User: The target is a TFIIS N-terminal domain-containing protein from Myzomyia, possibly just one domain: MATYDPMMTDFDVIREIKKRKRPWWKGHHSPMICEHLAKSLLVRMEQAAHEDEQLREKGKMVIKKLLLLKEFVEALHKTYLHRELLENGLLRVIGLWIKPAGNCILAFSVIRKRLLGSLLAVAGIEVKHLKQCELPKILMKLRVHKNETRHNRRLANELVNRWVRMVYNIPTRVKREQPRQSDL

The starting minibinder is: DDDDDDDDDDEEQERIEDALEEILFRLAKRVEESPDSKEVQKALQMAMKILESDDQKAAAKFLKKVKKMMQ

The two are predicted to dock like this:
């Protein structure tokens, strides 16, 4: 099951379930199916990062992440997968995809743009997920990296600020409002 | 003249970037299919270079060139 299943892709599995018109409570909300899809996706994405590292070390064109980027982003937009993705190492794998390699090469700004942008919309990130990976440290480096794009710095800053508030239990700016600063 | 390079430039830049990202994907598939093609490898390297630049004119010229090459 870790190798390619010649019968179906993970998204084909979801498609087949919907075709069978199963009851909504039995179908695409099954925790077991979501866990399978999340694990399978993350194994493939992690393998792509490792293959790209090998290609880079051999001086070859680094293409494996580029080939899978759309699929990764599409999966991140599926809110029903968020919990299982996070529980099975999503943030660790994203870190593998975006961390600088070797001499801090940042040639794939599109990968960082798409993954950081999608990460802003992932629900359910908790302190435990942040502590189990190096992604926060990677973002701290990226937001001050001289070769990082202005847009990607903004994305990294927003994520880091959000996560710092979460880790230190700091409330956001008073959006519940009723501010008492001005006169009543 | 580039006096009105506010909202129009941002919207056009995003459109160009989206097109470059699609071309990157297609070129990456071409590299996987034909690993020895230096023409495709060069196009992929150029696409990455152009995506990192903010030069809209260079990006537009490149997109026209590579669309012909890909078809």
């Amino acid at each position: 099951m870790a190798t390619y299943d010649p019968m179906m892709t993970d998204f084909d599995v979801i498609r087949e379930i919907k075709k069978r018109k199963r009851p909504w409570w039995k179908g695409h909300h099954s925790p077991m199916i979501c866990e399978h899809l999340a694990k399978s996706l993350l194994v493939r994405m992690e393998q792509a990062a490792h293959e790209d590292e090998q290609l880079r070390e051999k001086g070859k064109m680094v293409i494996k992440k580029l080939l899978l980027l759309k699929e990764f982003v599409e999966a991140l937009h599926k809110t029903y997968l968020h919990r299982e993705l996070l529980e099975n190492g999503l943030l660790r794998v994203i870190g593998l995809w975006i961390k600088p390699a070797g001499n801090c090469i940042l040639a794939f700004s599109v990968i960082r743009k798409r993954l950081l942008g999608s990460l802003l919309a992932v629900a359910g990130i908790e302190v435990k997920h942040l502590k189990q990976c190096e992604l926060p440290k990677i973002l701290m480096k990226l937001r001050v990296h001289k070769n990082e794009t202005r847009h990607n710095r903004r994305l990294a800053n927003e994520l880091v600020n959000r996560w710092v508030r979460m880790v230190y239990n700091i409330p956001t700016r008073v959006k519940r409002e009723q501010p008492r600063q001005s006169d009543l | 003249d580039d006096d009105d390079d506010d909202d129009d430039d941002d919207e056009e830049q995003e459109r160009i970037e989206d097109a470059l990202e699609e071309i990157l994907f297609r070129l990456a598939k071409r590299v996987e299919e034909s690993p020895d093609s230096k023409e495709v490898q060069k196009a992929l390297q150029m696409a990455m270079k152009i995506l990192e630049s903010d030069d809209q004119k260079a990006a537009a010229k490149f997109l026209k060139k590579v669309k012909k090459m890909m078809q």

How does it sit?

Reply: It uses two helices. On the first, Phe25, Ala28 and Val31 cover target Ile63 and Leu67, while Glu17, Asp18, Glu21 and Glu32 form salt bridges with target Lys113, Arg114 and Lys64. On the second, Gln41, Leu44 and Gln45 surround target Met61, Met48 meets target Phe108, and Glu52 hydrogen-bonds to target Ser109. All structures and binding outcomes here are computed, not measured.

User: Weaker or stronger: the binder with Phe25Val and Gln41Tyr?

Reply: Much weaker, as predicted. Phe25 lies against target Leu67, whereas the smaller valine only grazes target Leu66. Tyr41 keeps the contact with target Met61. Lost hydrophobic coverage is a plausible cause, but the two mutations are not separated. The start remains the running best.

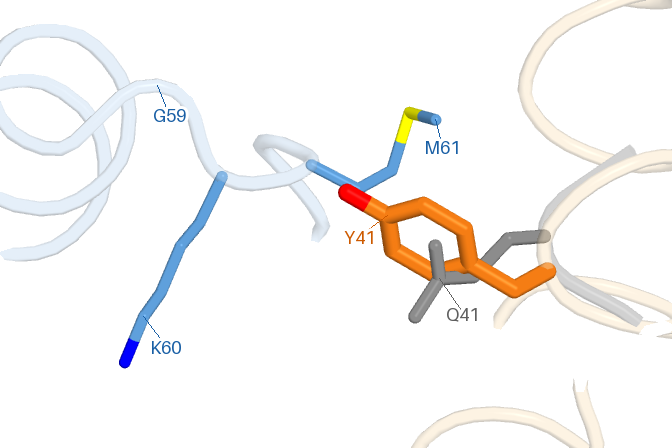
Gln41Tyr near target Lys60 and Met61, with the old side chain gray, the new one orange and target residues blue. Throughout, dashed lines are the polar contacts of just the one model drawn; the description keeps to bonds found in a majority of the models.

User: Consider Glu32Phe, Gln41Tyr and Glu52Met. Do they raise, lower or preserve binding?

Reply: They lower predicted binding sharply, and are dropped. The variant has no reliable placement, so its contacts are unknown. Phenylalanine and methionine cannot reproduce the glutamates' salt bridge to target Lys64 and hydrogen bond to target Ser109, though Tyr41 could also be responsible.

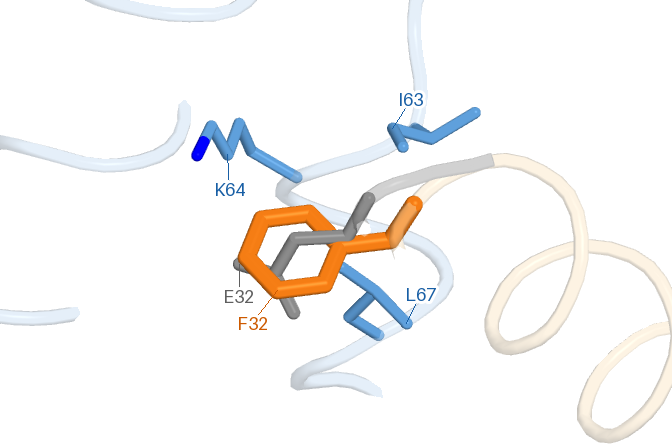
Glu32Phe beside target Ile63, Lys64 and Leu67.

User: Do Gln45Lys and Met48Asn make this a weaker binder?

Reply: No, a stronger one is predicted, and it becomes the running best. Lys45 and Asn48 keep their predecessors' partners, target Met61 and Phe108. Meanwhile, binder Leu24 gains contact with target Val110, and Ala28 with target Leu66. The first helix may be settling closer, although neither mutation can claim that alone.

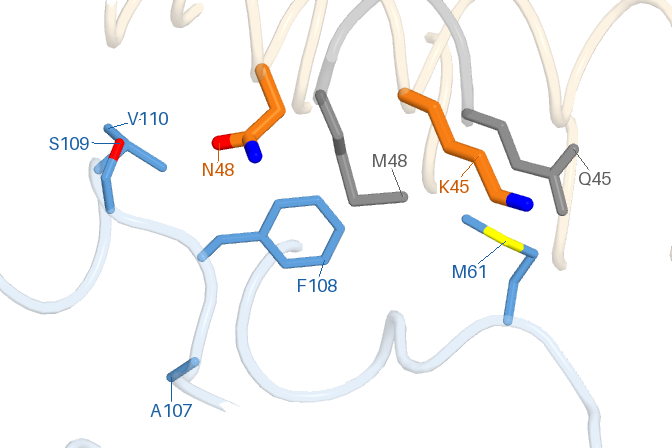
Met48Asn and Gln45Lys with target Met61, Phe108 and Ser109.

User: If we make Phe25Val, Ala28Phe and Gln41Leu, do we lose affinity?

Reply: Yes, predicted affinity falls steeply, so none is kept. The model cannot place this variant with confidence. In the running best, Ala28 nestles among target Ile63, Leu66 and Leu67, where a phenyl ring may not fit. The variant also gives up Phe25's ring and the polar group of Gln41, beside target Met61.

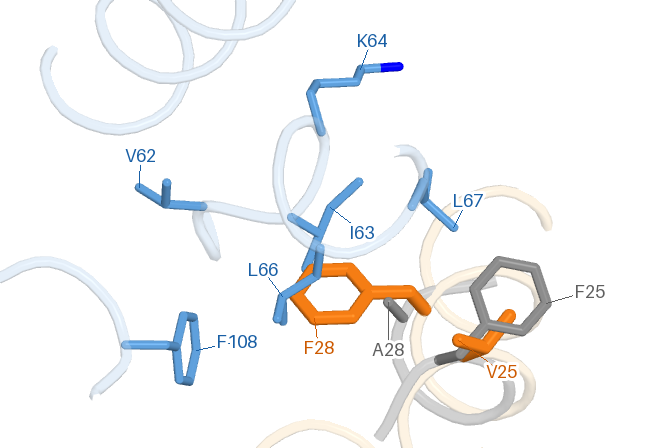
Ala28Phe and Phe25Val, laid onto the earlier design's pose, near target Ile63, Leu66 and Leu67.

User: Weaker or stronger with Asp8Glu, Glu52Asp and Asp54Glu?

Reply: Neither: predicted binding is about the same, and the running best stands. All three keep their charge, and positions 8 and 54 have no stable target contact before or after. The shorter Asp52 still hydrogen-bonds to target Ser109, but loses Glu52's packing against that residue and target Thr149.

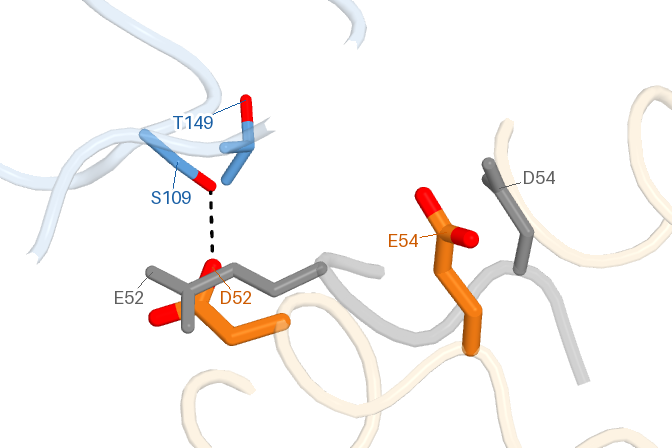
Glu52Asp and Asp54Glu with target Ser109 and Thr149.

User: Consider Leu24Met with Glu52Asp and Asp54Glu. What happens to binding?

Reply: Predicted binding rises, and all three carry forward. Leu24 touches target Val110, while the longer, flexible methionine also reaches target Leu66 and Phe108. Asp52 holds target Ser109 and Thr149, and Glu54 still has no stable partner. Binder Asn48 gains hydrogen bonds to Ser109, though Glu21 loses a salt bridge to target Lys113. Since the two acidic swaps changed little alongside Asp8Glu, Met24 is the likeliest contributor.

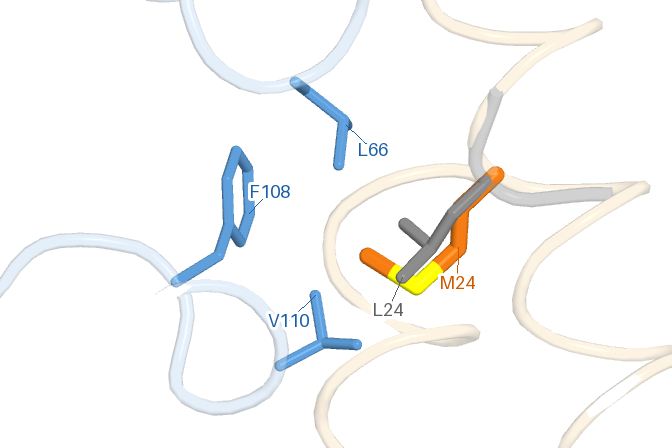
Leu24Met among target Leu66, Phe108 and Val110.

User: Do Phe25Thr, Leu44Arg and Leu51Phe weaken the binder?

Reply: Yes, greatly in the prediction, and they are discarded. No dependable pose emerges. Leu44 normally sits among target Met61, Leu66 and Phe108, a greasy setting that probably suits arginine poorly. Threonine also offers target Leu67 less surface than Phe25, and Phe51 adds bulk where leucine meets target Val110.

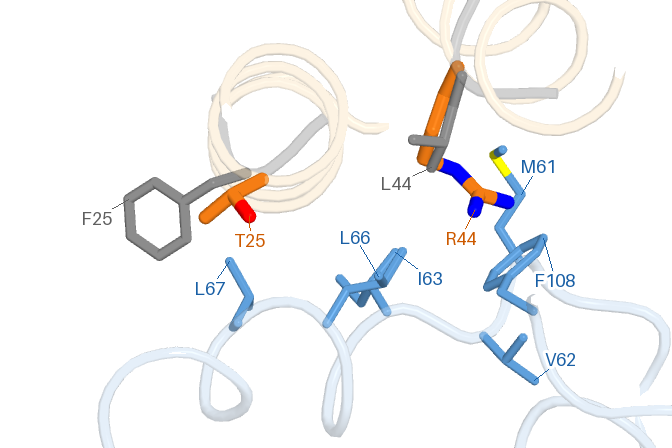
Leu44Arg and Phe25Thr near target Met61, Leu66, Leu67 and Phe108.

User: If we make Asp18Tyr and Glu21Lys, do we lose affinity?

Reply: Yes, a large loss is predicted, so both acids stay. Each forms a salt bridge with target Arg114. Tyr18 finds no lasting contact, and Lys21, while still against target Val110, puts a positive charge beside Arg114. Trading attraction for repulsion probably explains the drop.

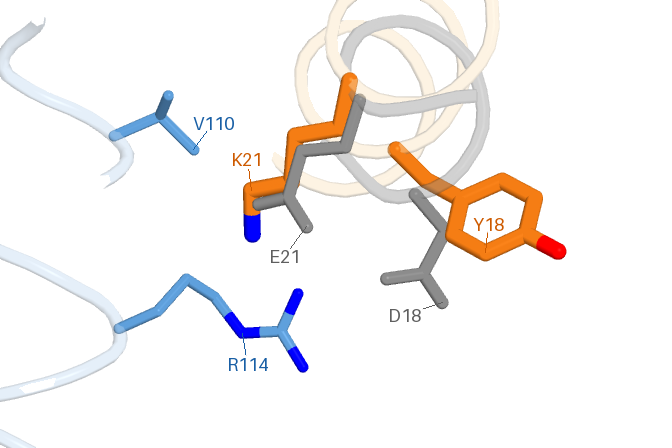
Glu21Lys and Asp18Tyr with target Val110 and Arg114.

User: Weaker or stronger: Ala28Arg, Leu44Pro and Asn48Asp?

Reply: Far weaker by prediction, so the running best is unchanged. The binder's position is too uncertain to read contacts. Arginine brings bulk and charge to Ala28's hydrophobic niche, proline can disrupt the helix at Leu44, and aspartate lacks the donor group that Asn48 can offer target Ser109. Any of these could contribute.

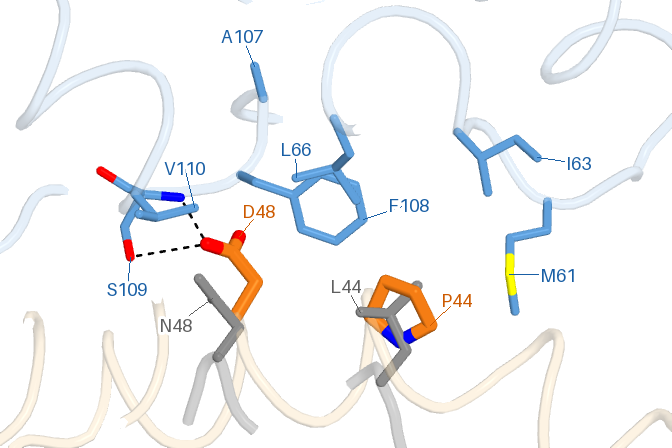
Asn48Asp and Leu44Pro near target Met61, Phe108 and Ser109.

User: Consider Glu17Ala, Glu32Ala and Lys45Arg. Is binding raised, lowered or preserved?

Reply: Roughly preserved, in the model, and they are not adopted. The alanines give up salt bridges to target Lys113 and Lys64, leaving only faint contacts, while Arg45 stays against target Met61. Binder Glu21 and Glu22 now pair with target Lys113 and Lys70, which may compensate, and Phe25 shifts from target Leu67 to Leu69.

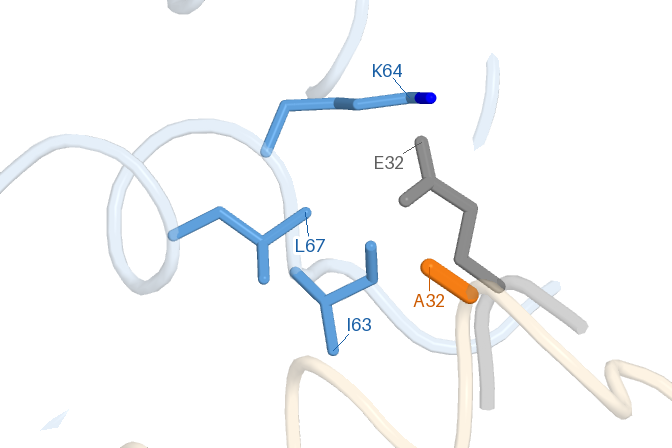
Glu32Ala beside target Ile63, Lys64 and Leu67.

User: Do Glu21Met, Glu32Ile and Leu44Phe make it a weaker binder?

Reply: Yes, it is predicted to be much weaker, and is set aside. Met21 adds contact with target Leu69, Ile32 meets target Ile63 and Leu67, and Phe44 also reaches Ile63. But the salt bridges from Glu21 to target Arg114 and from Glu32 to target Lys64 disappear, and binder Met24, Ala28 and Lys29 lose contacts. Since removing Glu32 is tolerated in the previous variant, losing Glu21 or crowding position 44 seems more likely to matter.

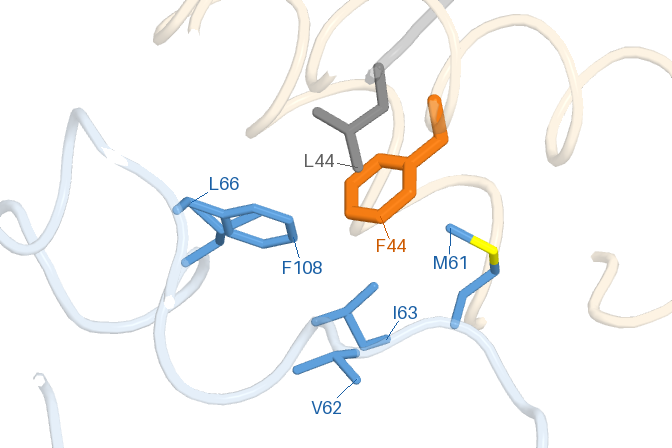
Leu44Phe among target Met61, Ile63, Leu66 and Phe108.

User: If we make Ala28Ser and Asn48Ser, do we lose affinity?

Reply: No, predicted affinity is about level, and the running best stays. Ser28 keeps target Ile63 and Leu67 but loses Leu66. Ser48 keeps target Phe108 without asparagine's hydrogen bonds to target Ser109. This suggests those bonds are dispensable, and that a small polar residue fits at 28.

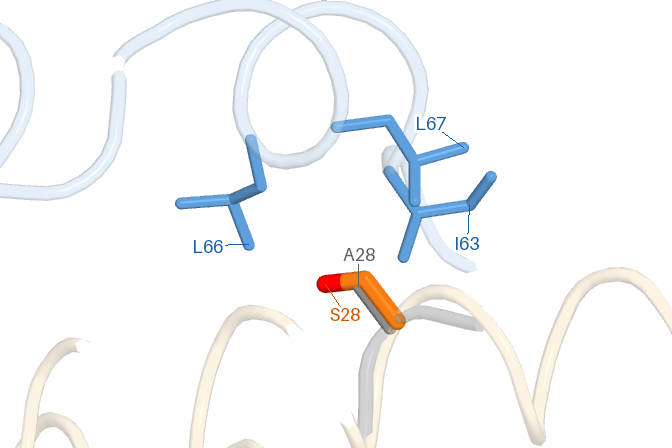
Ala28Ser with target Ile63, Leu66 and Leu67.

User: Weaker or stronger with Lys29Tyr and Asp52Leu?

Reply: Weaker, the model predicts, so neither is retained. Tyr29 only brushes target Leu67, where lysine rests firmly. Leu52 cannot hydrogen-bond to target Ser109, and hardly reaches it or target Thr149. A new salt bridge from binder Glu22 to target Lys70 apparently fails to offset this.

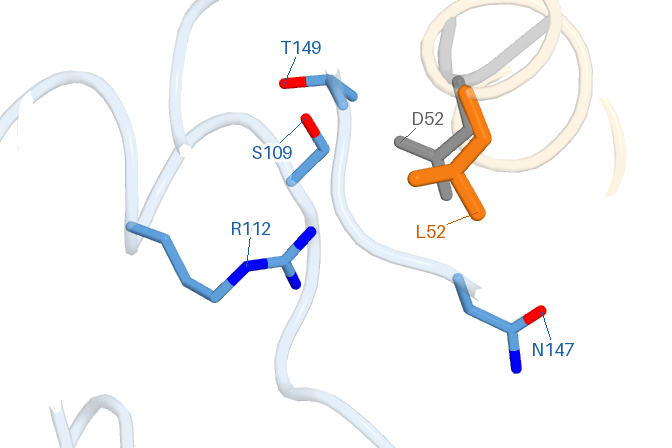
Asp52Leu near target Ser109, Arg112 and Thr149, with the old binder laid onto the new pose.

User: Consider Glu17Phe and Gln41Asn. Do they raise, lower or preserve binding?

Reply: They raise predicted binding, giving a new running best. Phe17 loses the salt bridge to target Lys113 and has no stable contact, while the shorter Asn41 stays against target Met61. Binder Glu21 and Glu22 pair with target Lys113 and Lys70, Phe25 moves from target Leu67 to Leu69, and Met24 leaves target Val110. A similar shift brings no gain in the Glu17Ala variant, so contacts do not fully explain this result.

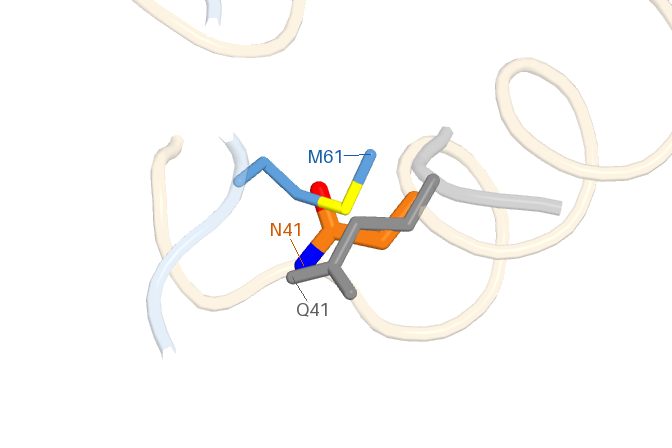
Gln41Asn beside target Met61.

User: Do Asn41Ser and Glu54Tyr weaken the binder?

Reply: Yes, by a wide predicted margin, and both are rejected. Ser41 scarcely reaches target Met61. In the running best, the loop residue Glu54 now lies against target Thr149 and hydrogen-bonds to the backbone of target Arg150 and His151, but tyrosine merely skims His151. Binder Phe25 also slips back to target Leu67, leaving Leu69, Lys70 and Val110. Either mutation could loosen the fit.

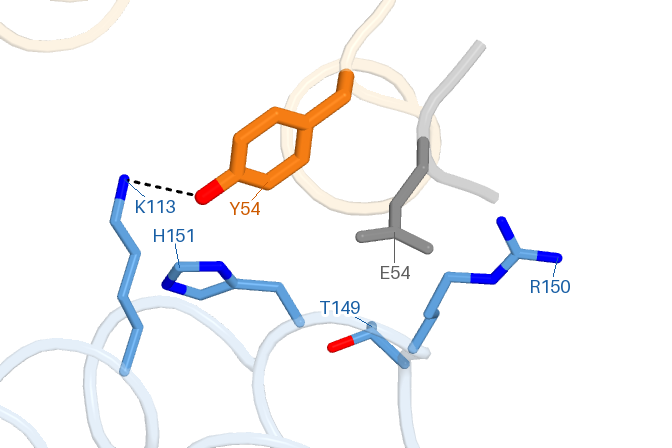
Glu54Tyr near target Thr149, Arg150 and His151.

User: Which design is best overall?

Reply: The one combining Glu17Phe, Leu24Met, Gln41Asn, Gln45Lys, Met48Asn, Glu52Asp and Asp54Glu. It has a confidently modelled interface and far better predicted binding than the start.

Its sequence is: DDDDDDDDDDEEQERIFDALEEIMFRLAKRVEESPDSKEVNKALKMANKILDSEDQKAAAKFLKKVKKMMQ

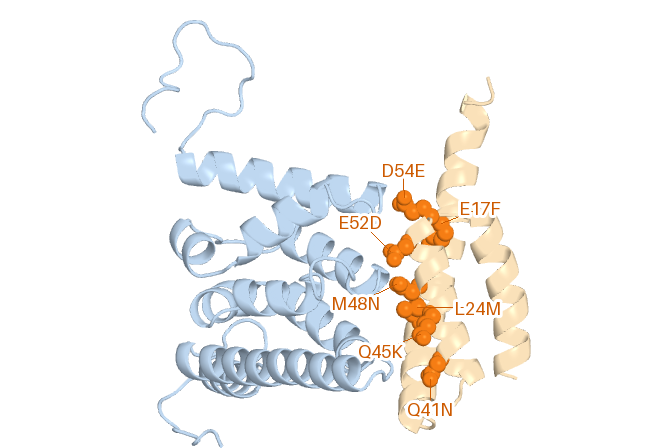
The final complex, with the target pale blue, the binder pale orange and side chains that differ from the start as orange spheres.

User: What does this target want from a binder?

Reply: The predictions favor a fitted hydrophobic center with acidic edges, though grouped mutations leave individual roles uncertain.

In the center, they favor an aromatic Phe25 over target Leu66, Leu69 and Val110, a flexible Met24 against target Phe108, and a small residue at 28 beside target Ile63 and Leu67. Leu44 suits target Met61 and Phe108, supported by Asn41 and a long basic side chain at 45 around Met61. Position 48 accepts asparagine or serine.

At the edges, they favor Glu21 facing target Lys113 and Arg114, Glu22 facing target Lys70, Asp52 at target Ser109 and Arg112, and Glu54 by the backbone of target Arg150 and His151. The acids at 17 and 32 appear replaceable.

They disfavor variants that shrink 25, enlarge 28, put charge, proline or a ring at 44, place positive charge beside target Arg114, or trade the acids at 21, 52 or 54 for hydrophobic side chains.